Recognition of a bacterial toxin by an antibody Fv

The surface covered by this antibody fragment centres on a helix near the N terminus of a toxin from Alphaproteobacteria, where nonpolar side chains lie among glutamates. It extends over the preceding strand, a neighbouring helix and a patch near the C terminus. All structures and binding effects described here are computed, and none of the binders has been made or tested.

Toxin sequence: MTRKIFLRPEAEVDLASVWEYTVETWSRAQAERYLHDIGEVFLTLANFPELARLRPEFDPPVRIHTFRKHVIIYVFDDTTIEVIRVVHGRTNWAVYLATE

Starting design: VH: QVQLVQSGAEVKKPGASVKVSCKASGYYFKFYAMHWVRQAPGQGLEWMGYIYPLLGVAKYAQNFQDRVTMTRDTSISTAYMELSRLRSDDTAVYYCARMAIEKGKYVGFAYWGQGTTVTVSS VL: DIVMSQSPSSLSASVGDRVTITCKSSQSIYLKFFGKNWLAWYQQKPGKSPKLLIYWASSLQSGVPDRFSGSGSGTDFTLTISSLQPEDFATYYCQQYYYPVTFGQGTKLEIK

The two are predicted to dock like this:
Amino acid sequence: MTRKIFLRPEAEVDLASVWEYTVETWSRAQAERYLHDIGEVFLTLANFPELARLRPEFDPPVRIHTFRKHVIIYVFDDTTIEVIRVVHGRTNWAVYLATE
Amino acid sequence: QVQLVQSGAEVKKPGASVKVSCKASGYYFKFYAMHWVRQAPGQGLEWMGYIYPLLGVAKYAQNFQDRVTMTRDTSISTAYMELSRLRSDDTAVYYCARMAIEKGKYVGFAYWGQGTTVTVSS
Amino acid sequence: DIVMSQSPSSLSASVGDRVTITCKSSQSIYLKFFGKNWLAWYQQKPGKSPKLLIYWASSLQSGVPDRFSGSGSGTDFTLTISSLQPEDFATYYCQQYYYPVTFGQGTKLEIK
Repeated sequence: MTRKIFLRPEAEVDLASVWEYTVETWSRAQAERYLHDIGEVFLTLANFPELARLRPEFDPPVRIHTFRKHVIIYVFDDTTIEVIRVVHGRTNWAVYLATE
Repeated sequence: QVQLVQSGAEVKKPGASVKVSCKASGYYFKFYAMHWVRQAPGQGLEWMGYIYPLLGVAKYAQNFQDRVTMTRDTSISTAYMELSRLRSDDTAVYYCARMAIEKGKYVGFAYWGQGTTVTVSS
Repeated sequence: DIVMSQSPSSLSASVGDRVTITCKSSQSIYLKFFGKNWLAWYQQKPGKSPKLLIYWASSLQSGVPDRFSGSGSGTDFTLTISSLQPEDFATYYCQQYYYPVTFGQGTKLEIK
């Protein structure tokens, strides 16, 4: 069975922020295209979740896929791909994943 | 201004299904999860699950997993909750609800529909 | 799933009284990554939709009177009404709102 996509609450908030920023910065049409393309990347990762290597330096270990200006942070199992965050590539996103 | 307007009251027999609608306005419908919460007469609030409209993906509370289906039509900014194989104890008010966001974090259900009364009687 | 337990189930009080309602989660709901407890309090009057009062355990929602306050962290949370008003007759719910969402069973506040 194809994996189901689950968005963590953090990723849902991230997507809302991406939408708002992109509408204000460029246009509604460009924002719709960009967010549609992010959705398509989620589908690709659901089918091919090992496209990005596992990053064991993070706790918990995650996979990190770059799409244009954003970084998609995710994990998966046999039934689900779980999107943890969708953050701008220029943010210090590694801080969100660090543990002592 | 965010508004959530639900479909009208329903009376159903046991074994039937009900589909409640929730029309959203005042925000970009695709990019915010829509939740469903029900309340039986004299009882507390019970979370049923949510749908994320952009992707059409839903997650259901364990107690409803085998009987509930949540869908949406993004062209009319409307979410739907369908509950099948109705029983008398499914008599309740069904709410749609959306979380607000402050400083990049959810702040709980700030926006509620008016509720839809579903009565299941033999 | 995280179980939210409220106490008391009901109470009666007079206008002007200080009222305290407690809520206990079956495990910590402090989200270290966010630095917040994702804990909310709602007021619901008969025949009406719930109204958000408090979020992040202690933040007051816009438009809510400042006689309402929330406190606590981890597993133990409190809603306080400092001087009860006639319009505060309602049922109150706590809620953790990380997935899956769960509500407390409710506390019915009756005005004497």

Antibody residues carry the prefix VH or VL and are numbered sequentially along each chain; unprefixed residues belong to the toxin. Each step alters the running best, initially the starting design, and is compared with it.

The first step is VH p.Tyr106His + VL p.Tyr98Arg. VH Tyr106, in CDR-H3, lies against Pro9 and Val13 and hydrogen-bonds to Glu12, while VL Tyr98, in CDR-L3, meets Pro9 and hydrogen-bonds to Glu10. Predicted affinity decreases sharply. The variant cannot be placed reliably on the toxin, so its contacts are unknown, and neither substitution can be blamed alone.

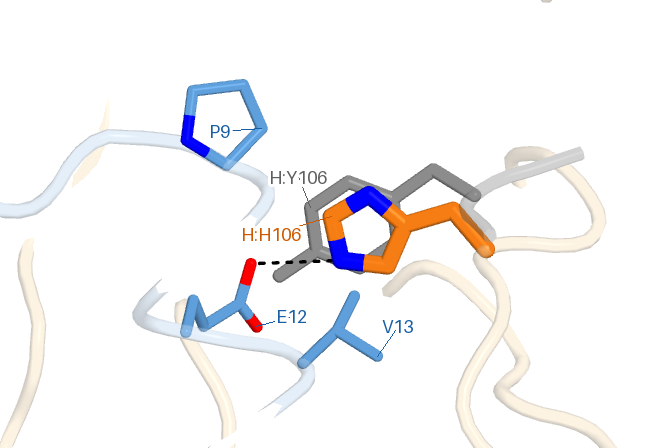
VH p.Tyr106His beside Pro9, Glu12 and Val13, with the old side chain gray, the new one orange and toxin residues blue. Only one of the repeated predictions is pictured each time, with dashes for its possible hydrogen bonds; the text follows the consensus of the predictions, so the two can differ.

In CDR-H2, VH p.Tyr52Val replaces a ring that rests on Leu7, Glu12 and Leu15. The modelled interaction gets much weaker. No dependable binding geometry emerges, but a short, branched valine probably cannot fill the space that tyrosine occupies between the toxin's strand and helix.

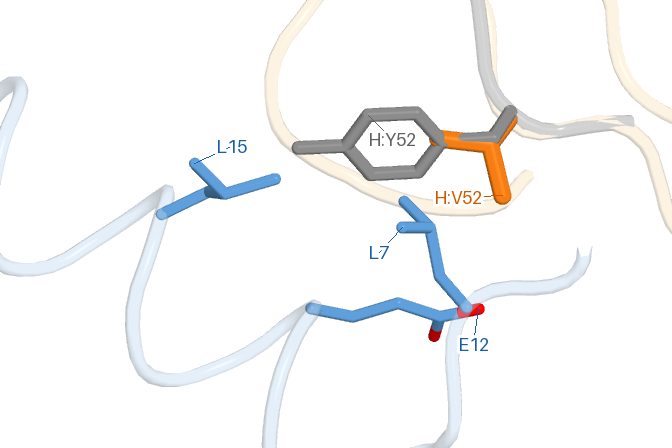
VH p.Tyr52Val laid onto the earlier pose, near Leu7, Glu12 and Leu15.

VH p.Lys105Tyr + VH p.Tyr106Val moves the aromatic ring one place along CDR-H3. The lysine only grazes Val13, whereas the original tyrosine engages Pro9, Glu12 and Val13. Predicted affinity is far lower. The arrangement of the complex is uncertain, and the cause could be the added bulk at one position, the valine at the next, or both.

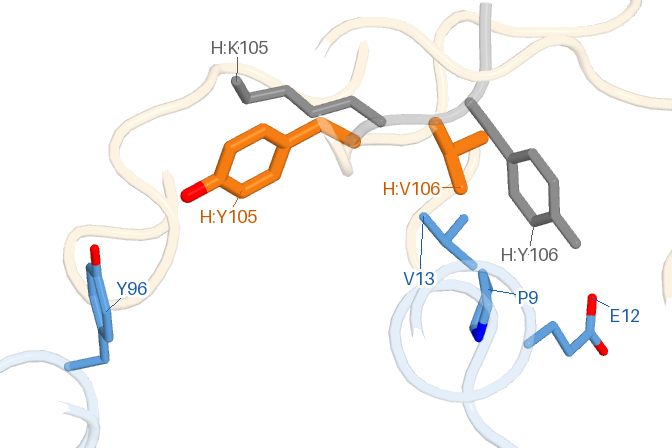
VH p.Lys105Tyr + VH p.Tyr106Val with Pro9, Glu12, Val13 and Tyr96.

The next step is VH p.Tyr28Arg + VH p.Phe31Trp + VH p.Leu55Phe. In CDR-H1, VH Tyr28 touches Trp19 and Arg28, and VH Phe31 touches Trp19 and Leu35; in CDR-H2, VH Leu55 sits against Leu7, Gly39 and Phe42. The combination is predicted to be very harmful. Without a trustworthy pose, explanations are tentative: two enlarged side chains may crowd the interface, and the new arginine may be repelled by the toxin's Arg28.

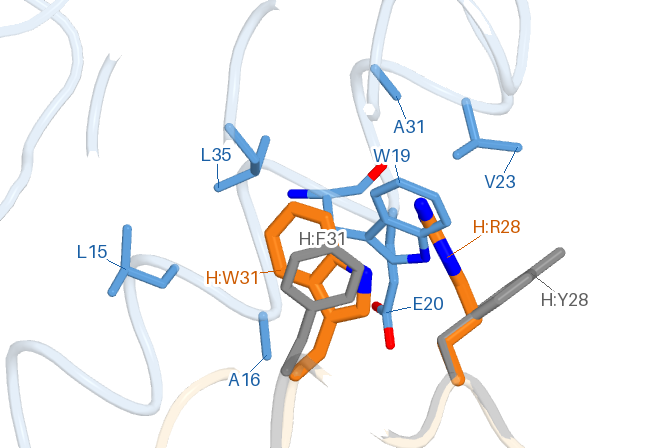
VH p.Tyr28Arg + VH p.Phe31Trp laid onto the earlier pose, near Ala16, Trp19, Glu20 and Leu35.

With the starting design still in place, VH p.Tyr32Phe + VL p.Leu31Ser + VL p.Lys32Arg alters both chains. VH Tyr32 rests on Ala16 and hydrogen-bonds to Glu20, while the two CDR-L1 residues have no lasting contact with the toxin. Predicted affinity increases, and this variant becomes the running best.

VL Ser31 now hydrogen-bonds to Glu10, and VL Arg32 to the backbone of Asp59 and Tyr96. VH Phe32 gives up the bond to Glu20 but touches Trp19 as well as Ala16. The antibody also shifts, bringing VH Ala33 and VH His35 to Glu12 and loosening some packing elsewhere. The new CDR-L1 bonds are a plausible source of the gain, since a hydroxyl suits a carboxylate and arginine suits backbone carbonyls, but no substitution is isolated.

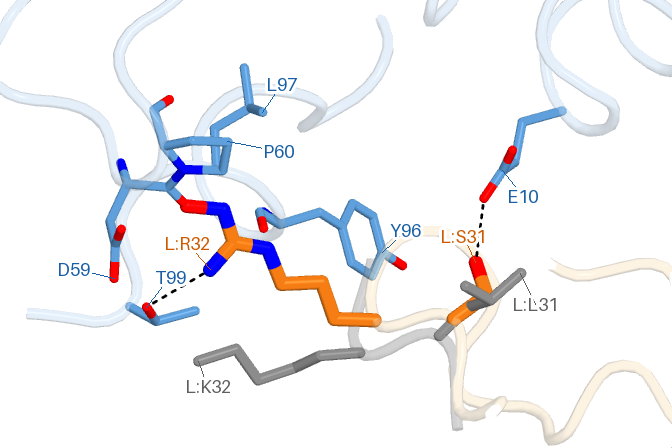
VL p.Leu31Ser + VL p.Lys32Arg near Glu10, Asp59 and Tyr96, with the old binder laid onto the new pose.

VH p.Tyr28His + VH p.Ile101Val shrinks two side chains. The tyrosine lies on Trp19 and Arg28, and the isoleucine, in CDR-H3, spans Val13, Ala16 and Glu20. A large decrease in predicted affinity follows. The variant has no well-defined placement; reduced nonpolar coverage at two points on the same helix is one possible reason for the loss.

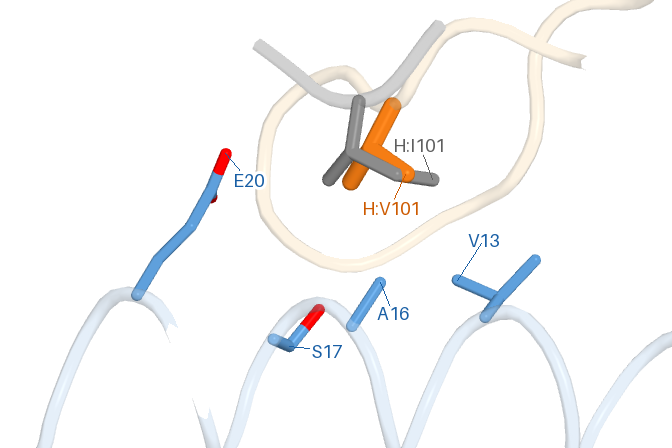
VH p.Ile101Val laid onto the earlier pose, beside Val13, Ala16, Ser17 and Glu20.

VH p.Phe31Val removes a ring that contacts Trp19, Glu32 and Leu35. Predicted affinity is much higher, and the valine is carried forward. It keeps the contact with Leu35 while its surroundings rearrange: VH Tyr28 trades Arg28 for Glu32, VH Leu55 regains Leu7, and the backbone of VH Ala58 hydrogen-bonds to Lys4, although VH Phe32 leaves Trp19 and VH Ala33 no longer presses on Glu12. The smaller residue probably lets VH settle more comfortably against the toxin. That reading also fits the earlier combination with tryptophan here.

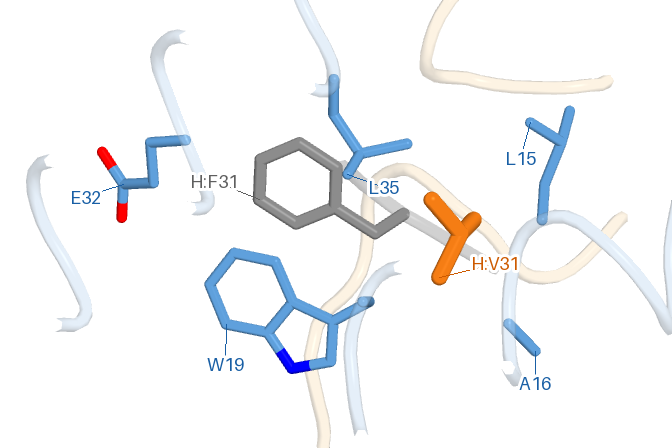
VH p.Phe31Val among Leu15, Ala16, Trp19, Glu32 and Leu35.

In VH p.Phe32Tyr + VH p.Tyr106Pro, the ring on Ala16 recovers its hydroxyl, and proline replaces the tyrosine that covers Pro9 and Val13 and bonds to Glu12. The modelled interaction gets stronger, and both substitutions join the running best. VH Tyr32 again hydrogen-bonds to Glu20, while VH Pro106 touches only Val13. The restored bond may contribute, and proline may steady CDR-H3 in a way that histidine and valine cannot. Their shares are unresolved, but the tyrosine at VH 106 is evidently replaceable in this setting.

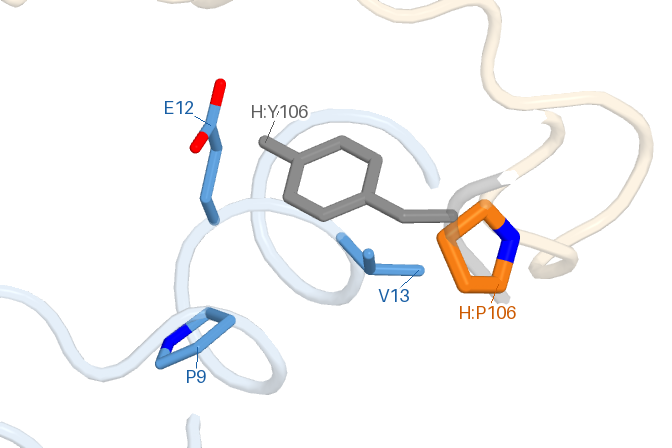
VH p.Tyr106Pro beside Pro9, Glu12 and Val13.

VH p.Tyr28Ile puts a branched aliphatic chain in place of the ring lying on Trp19 and Glu32. This is predicted to be harmful. Isoleucine keeps Trp19 but loses Glu32, and gains elsewhere, between VH Leu54 and Leu35 and between VL Arg32 and the Tyr96 backbone, do not compensate. A long, flat ring seems better able to bridge the two helices.

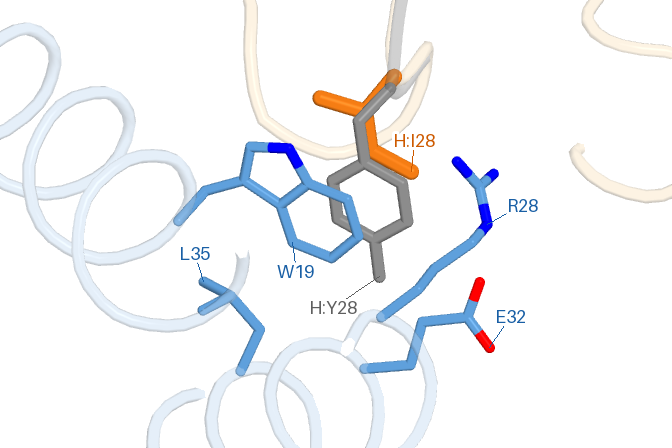
VH p.Tyr28Ile with Trp19, Arg28, Glu32 and Leu35.

VH p.Ile101Met changes the residue that now rests on Val13 and Ala16. Predicted affinity is about the same, so the running best keeps isoleucine. Methionine retains Val13 and reaches Glu12 instead of Ala16, apparently an even exchange between nonpolar side chains of similar volume.

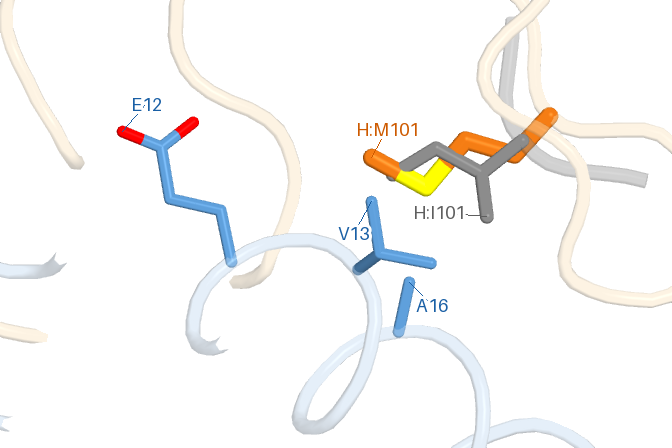
VH p.Ile101Met against Glu12, Val13 and Ala16.

VH p.Pro106Leu + VL p.Trp38Phe acts where the chains converge: the proline touches Val13, and the CDR-L1 tryptophan covers Pro9, Glu10 and Val13. Predicted affinity decreases. Leucine reaches Pro9 as well as Val13, but phenylalanine makes no persistent contact. Among other adjustments, VH Ile101 loses Ala16 and VL Arg32 loses its bond to Asp59. The smaller ring may fall short of the helix, though the loss of proline could also account for the result.

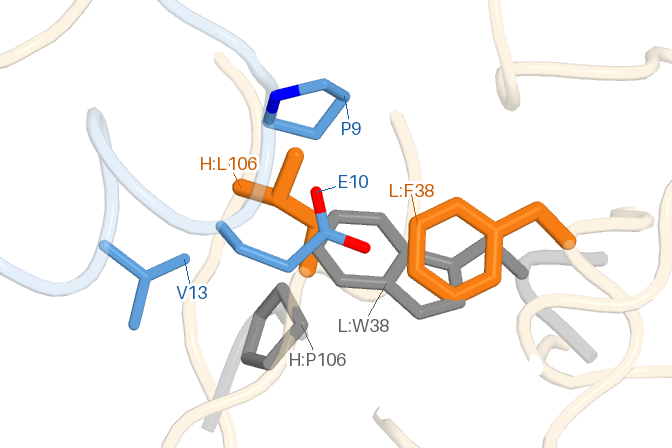
VH p.Pro106Leu + VL p.Trp38Phe around Pro9, Glu10 and Val13.

VL p.Phe33Asp introduces a charge where a CDR-L1 ring nestles among Glu10, Ile84, Arg85, Tyr96 and Leu97. The substitution is predicted to be harmless, but offers no clear gain and is not retained. Aspartate forms a salt bridge with Arg85 and still touches Tyr96. The ion pair may offset both the reduced packing and the loss of hydrogen bonds from VH Tyr32 to Glu20 and from VL Arg32 to Asp59.

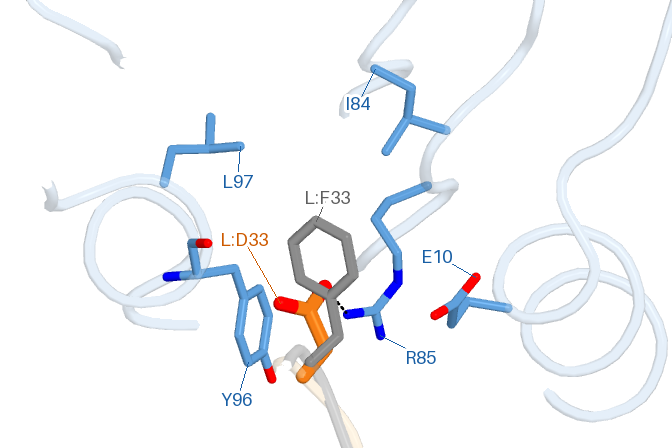
VL p.Phe33Asp among Glu10, Ile84, Arg85, Tyr96 and Leu97.

VH p.Tyr28Phe takes the hydroxyl off the ring that meets Trp19 and Glu32. The modelled interaction is essentially as strong as before, and tyrosine stays. Phenylalanine keeps both partners and adds Leu35. Set beside the isoleucine variant, this suggests that the ring matters more than its hydroxyl.

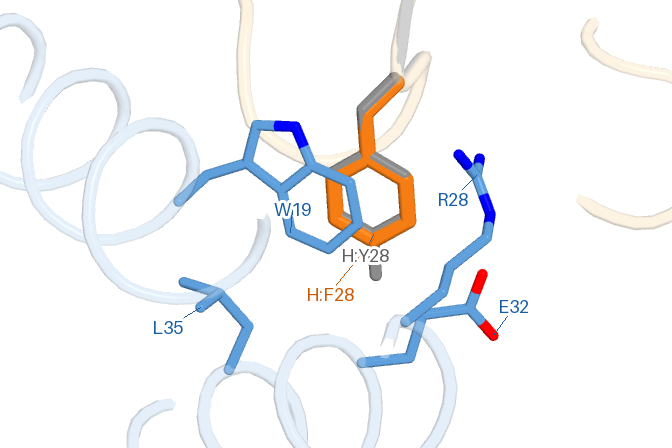
VH p.Tyr28Phe with Trp19, Arg28, Glu32 and Leu35.

VH p.Gly104Ala adds a methyl group to a CDR-H3 residue that just brushes Val13 and Ser17. Predicted affinity hardly changes, and the running best stands. Alanine is equally peripheral, so the methyl probably neither fills a cavity nor causes a clash.

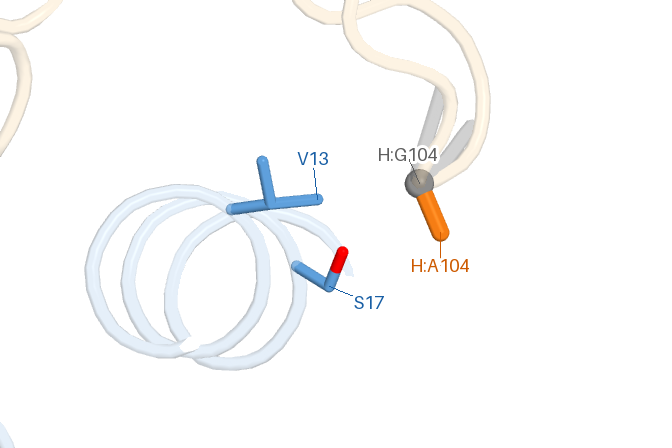
VH p.Gly104Ala near Val13 and Ser17.

VH p.Pro106Leu, now on its own, replaces the proline resting on Val13. Predicted affinity is lower. Leucine touches only Val13; VH Val31 and VH Leu54 pick up contacts, but VH Ile101 loses Ala16 and VL Phe33 loses Arg85. Since both residues meet the same partner, proline's advantage probably lies in its backbone constraint or compact shape. Leucine may therefore explain the earlier paired result too, leaving the cost of VL p.Trp38Phe uncertain.

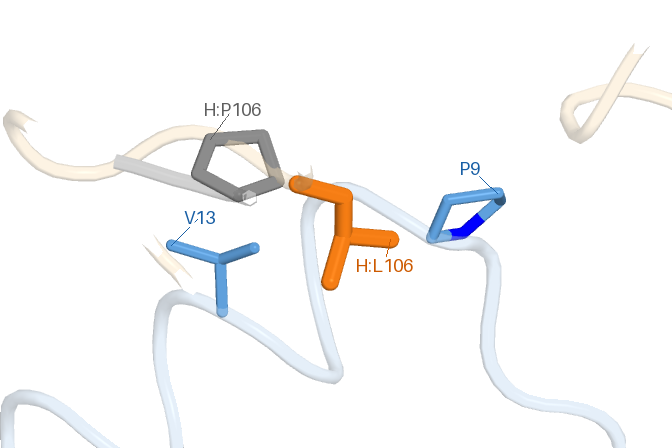
VH p.Pro106Leu beside Pro9 and Val13.

VH p.Tyr28Ile + VL p.Tyr98Trp replaces two tyrosines. The first lies on Trp19 and Glu32, and the second covers Pro9 and hydrogen-bonds to Arg8 and Glu10. The modelled interaction gets weaker. Isoleucine again holds only Trp19, while tryptophan keeps Pro9 and the Glu10 bond but leans on Arg8 without bonding to it. VH gains contacts with Ile5, Leu7 and Glu12, yet VH Leu55 leaves Leu7, and VH Tyr32 and VL Ser31 lose their bonds to the glutamates. Because isoleucine alone is predicted to be harmful, the tryptophan need not be responsible.

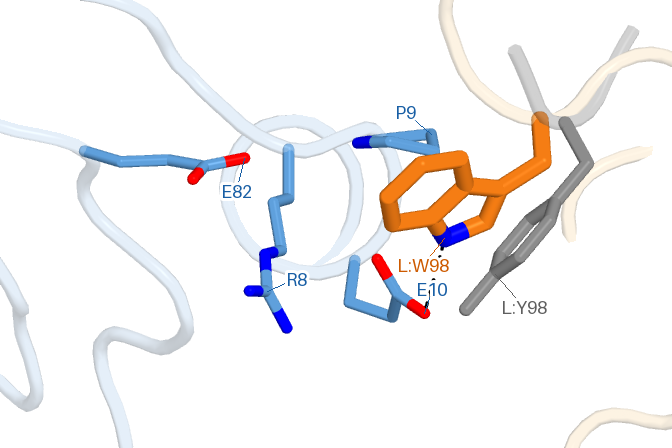
VL p.Tyr98Trp with Arg8, Pro9, Glu10 and Glu82.

The best design overall is the one reached at the eighth step, VH p.Phe31Val + VH p.Tyr106Pro + VL p.Leu31Ser + VL p.Lys32Arg, with VH Tyr32 as it is at the start. Its predicted affinity is far higher than that of the starting design, and its interface is modelled with confidence.

Final design: VH: QVQLVQSGAEVKKPGASVKVSCKASGYYFKVYAMHWVRQAPGQGLEWMGYIYPLLGVAKYAQNFQDRVTMTRDTSISTAYMELSRLRSDDTAVYYCARMAIEKGKPVGFAYWGQGTTVTVSS VL: DIVMSQSPSSLSASVGDRVTITCKSSQSIYSRFFGKNWLAWYQQKPGKSPKLLIYWASSLQSGVPDRFSGSGSGTDFTLTISSLQPEDFATYYCQQYYYPVTFGQGTKLEIK

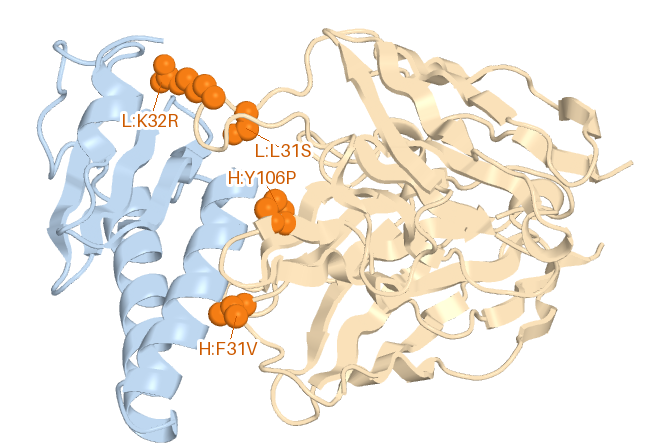
The final complex, with the toxin pale blue, the binder pale orange and side chains that differ from the start as orange spheres.

For this toxin, the predictions favor nonpolar side chains of well-matched size along the helices, together with hydrogen-bond donors for the glutamates. Near Trp19 and Leu35, they favor tyrosine or phenylalanine at VH 28 and a compact valine at VH 31, the clearest single gain. VH Tyr52 and VH Leu55 cover the patch around Leu7. Val13 is served by isoleucine or methionine at VH 101 and proline at VH 106, with VL Trp38 alongside. In the best model, VH Tyr32 bonds to Glu20, the VH Ala33 backbone to Glu12, VL Ser31 and VL Tyr98 to Glu10, and VL Arg32 to the Asp59 backbone, although the separate value of each bond is unknown. VL 33 can meet Arg85 with either a ring or a carboxylate.

The predictions disfavor valine at VH 52, isoleucine at VH 28, leucine in place of VH Pro106 and a bulky ring at VH 31. Arginine at VH 28 or VL 98, histidine at VH 28 or VH 106, and valine at VH 101 or VH 106 also call for caution, though the evidence against them comes only from combined substitutions.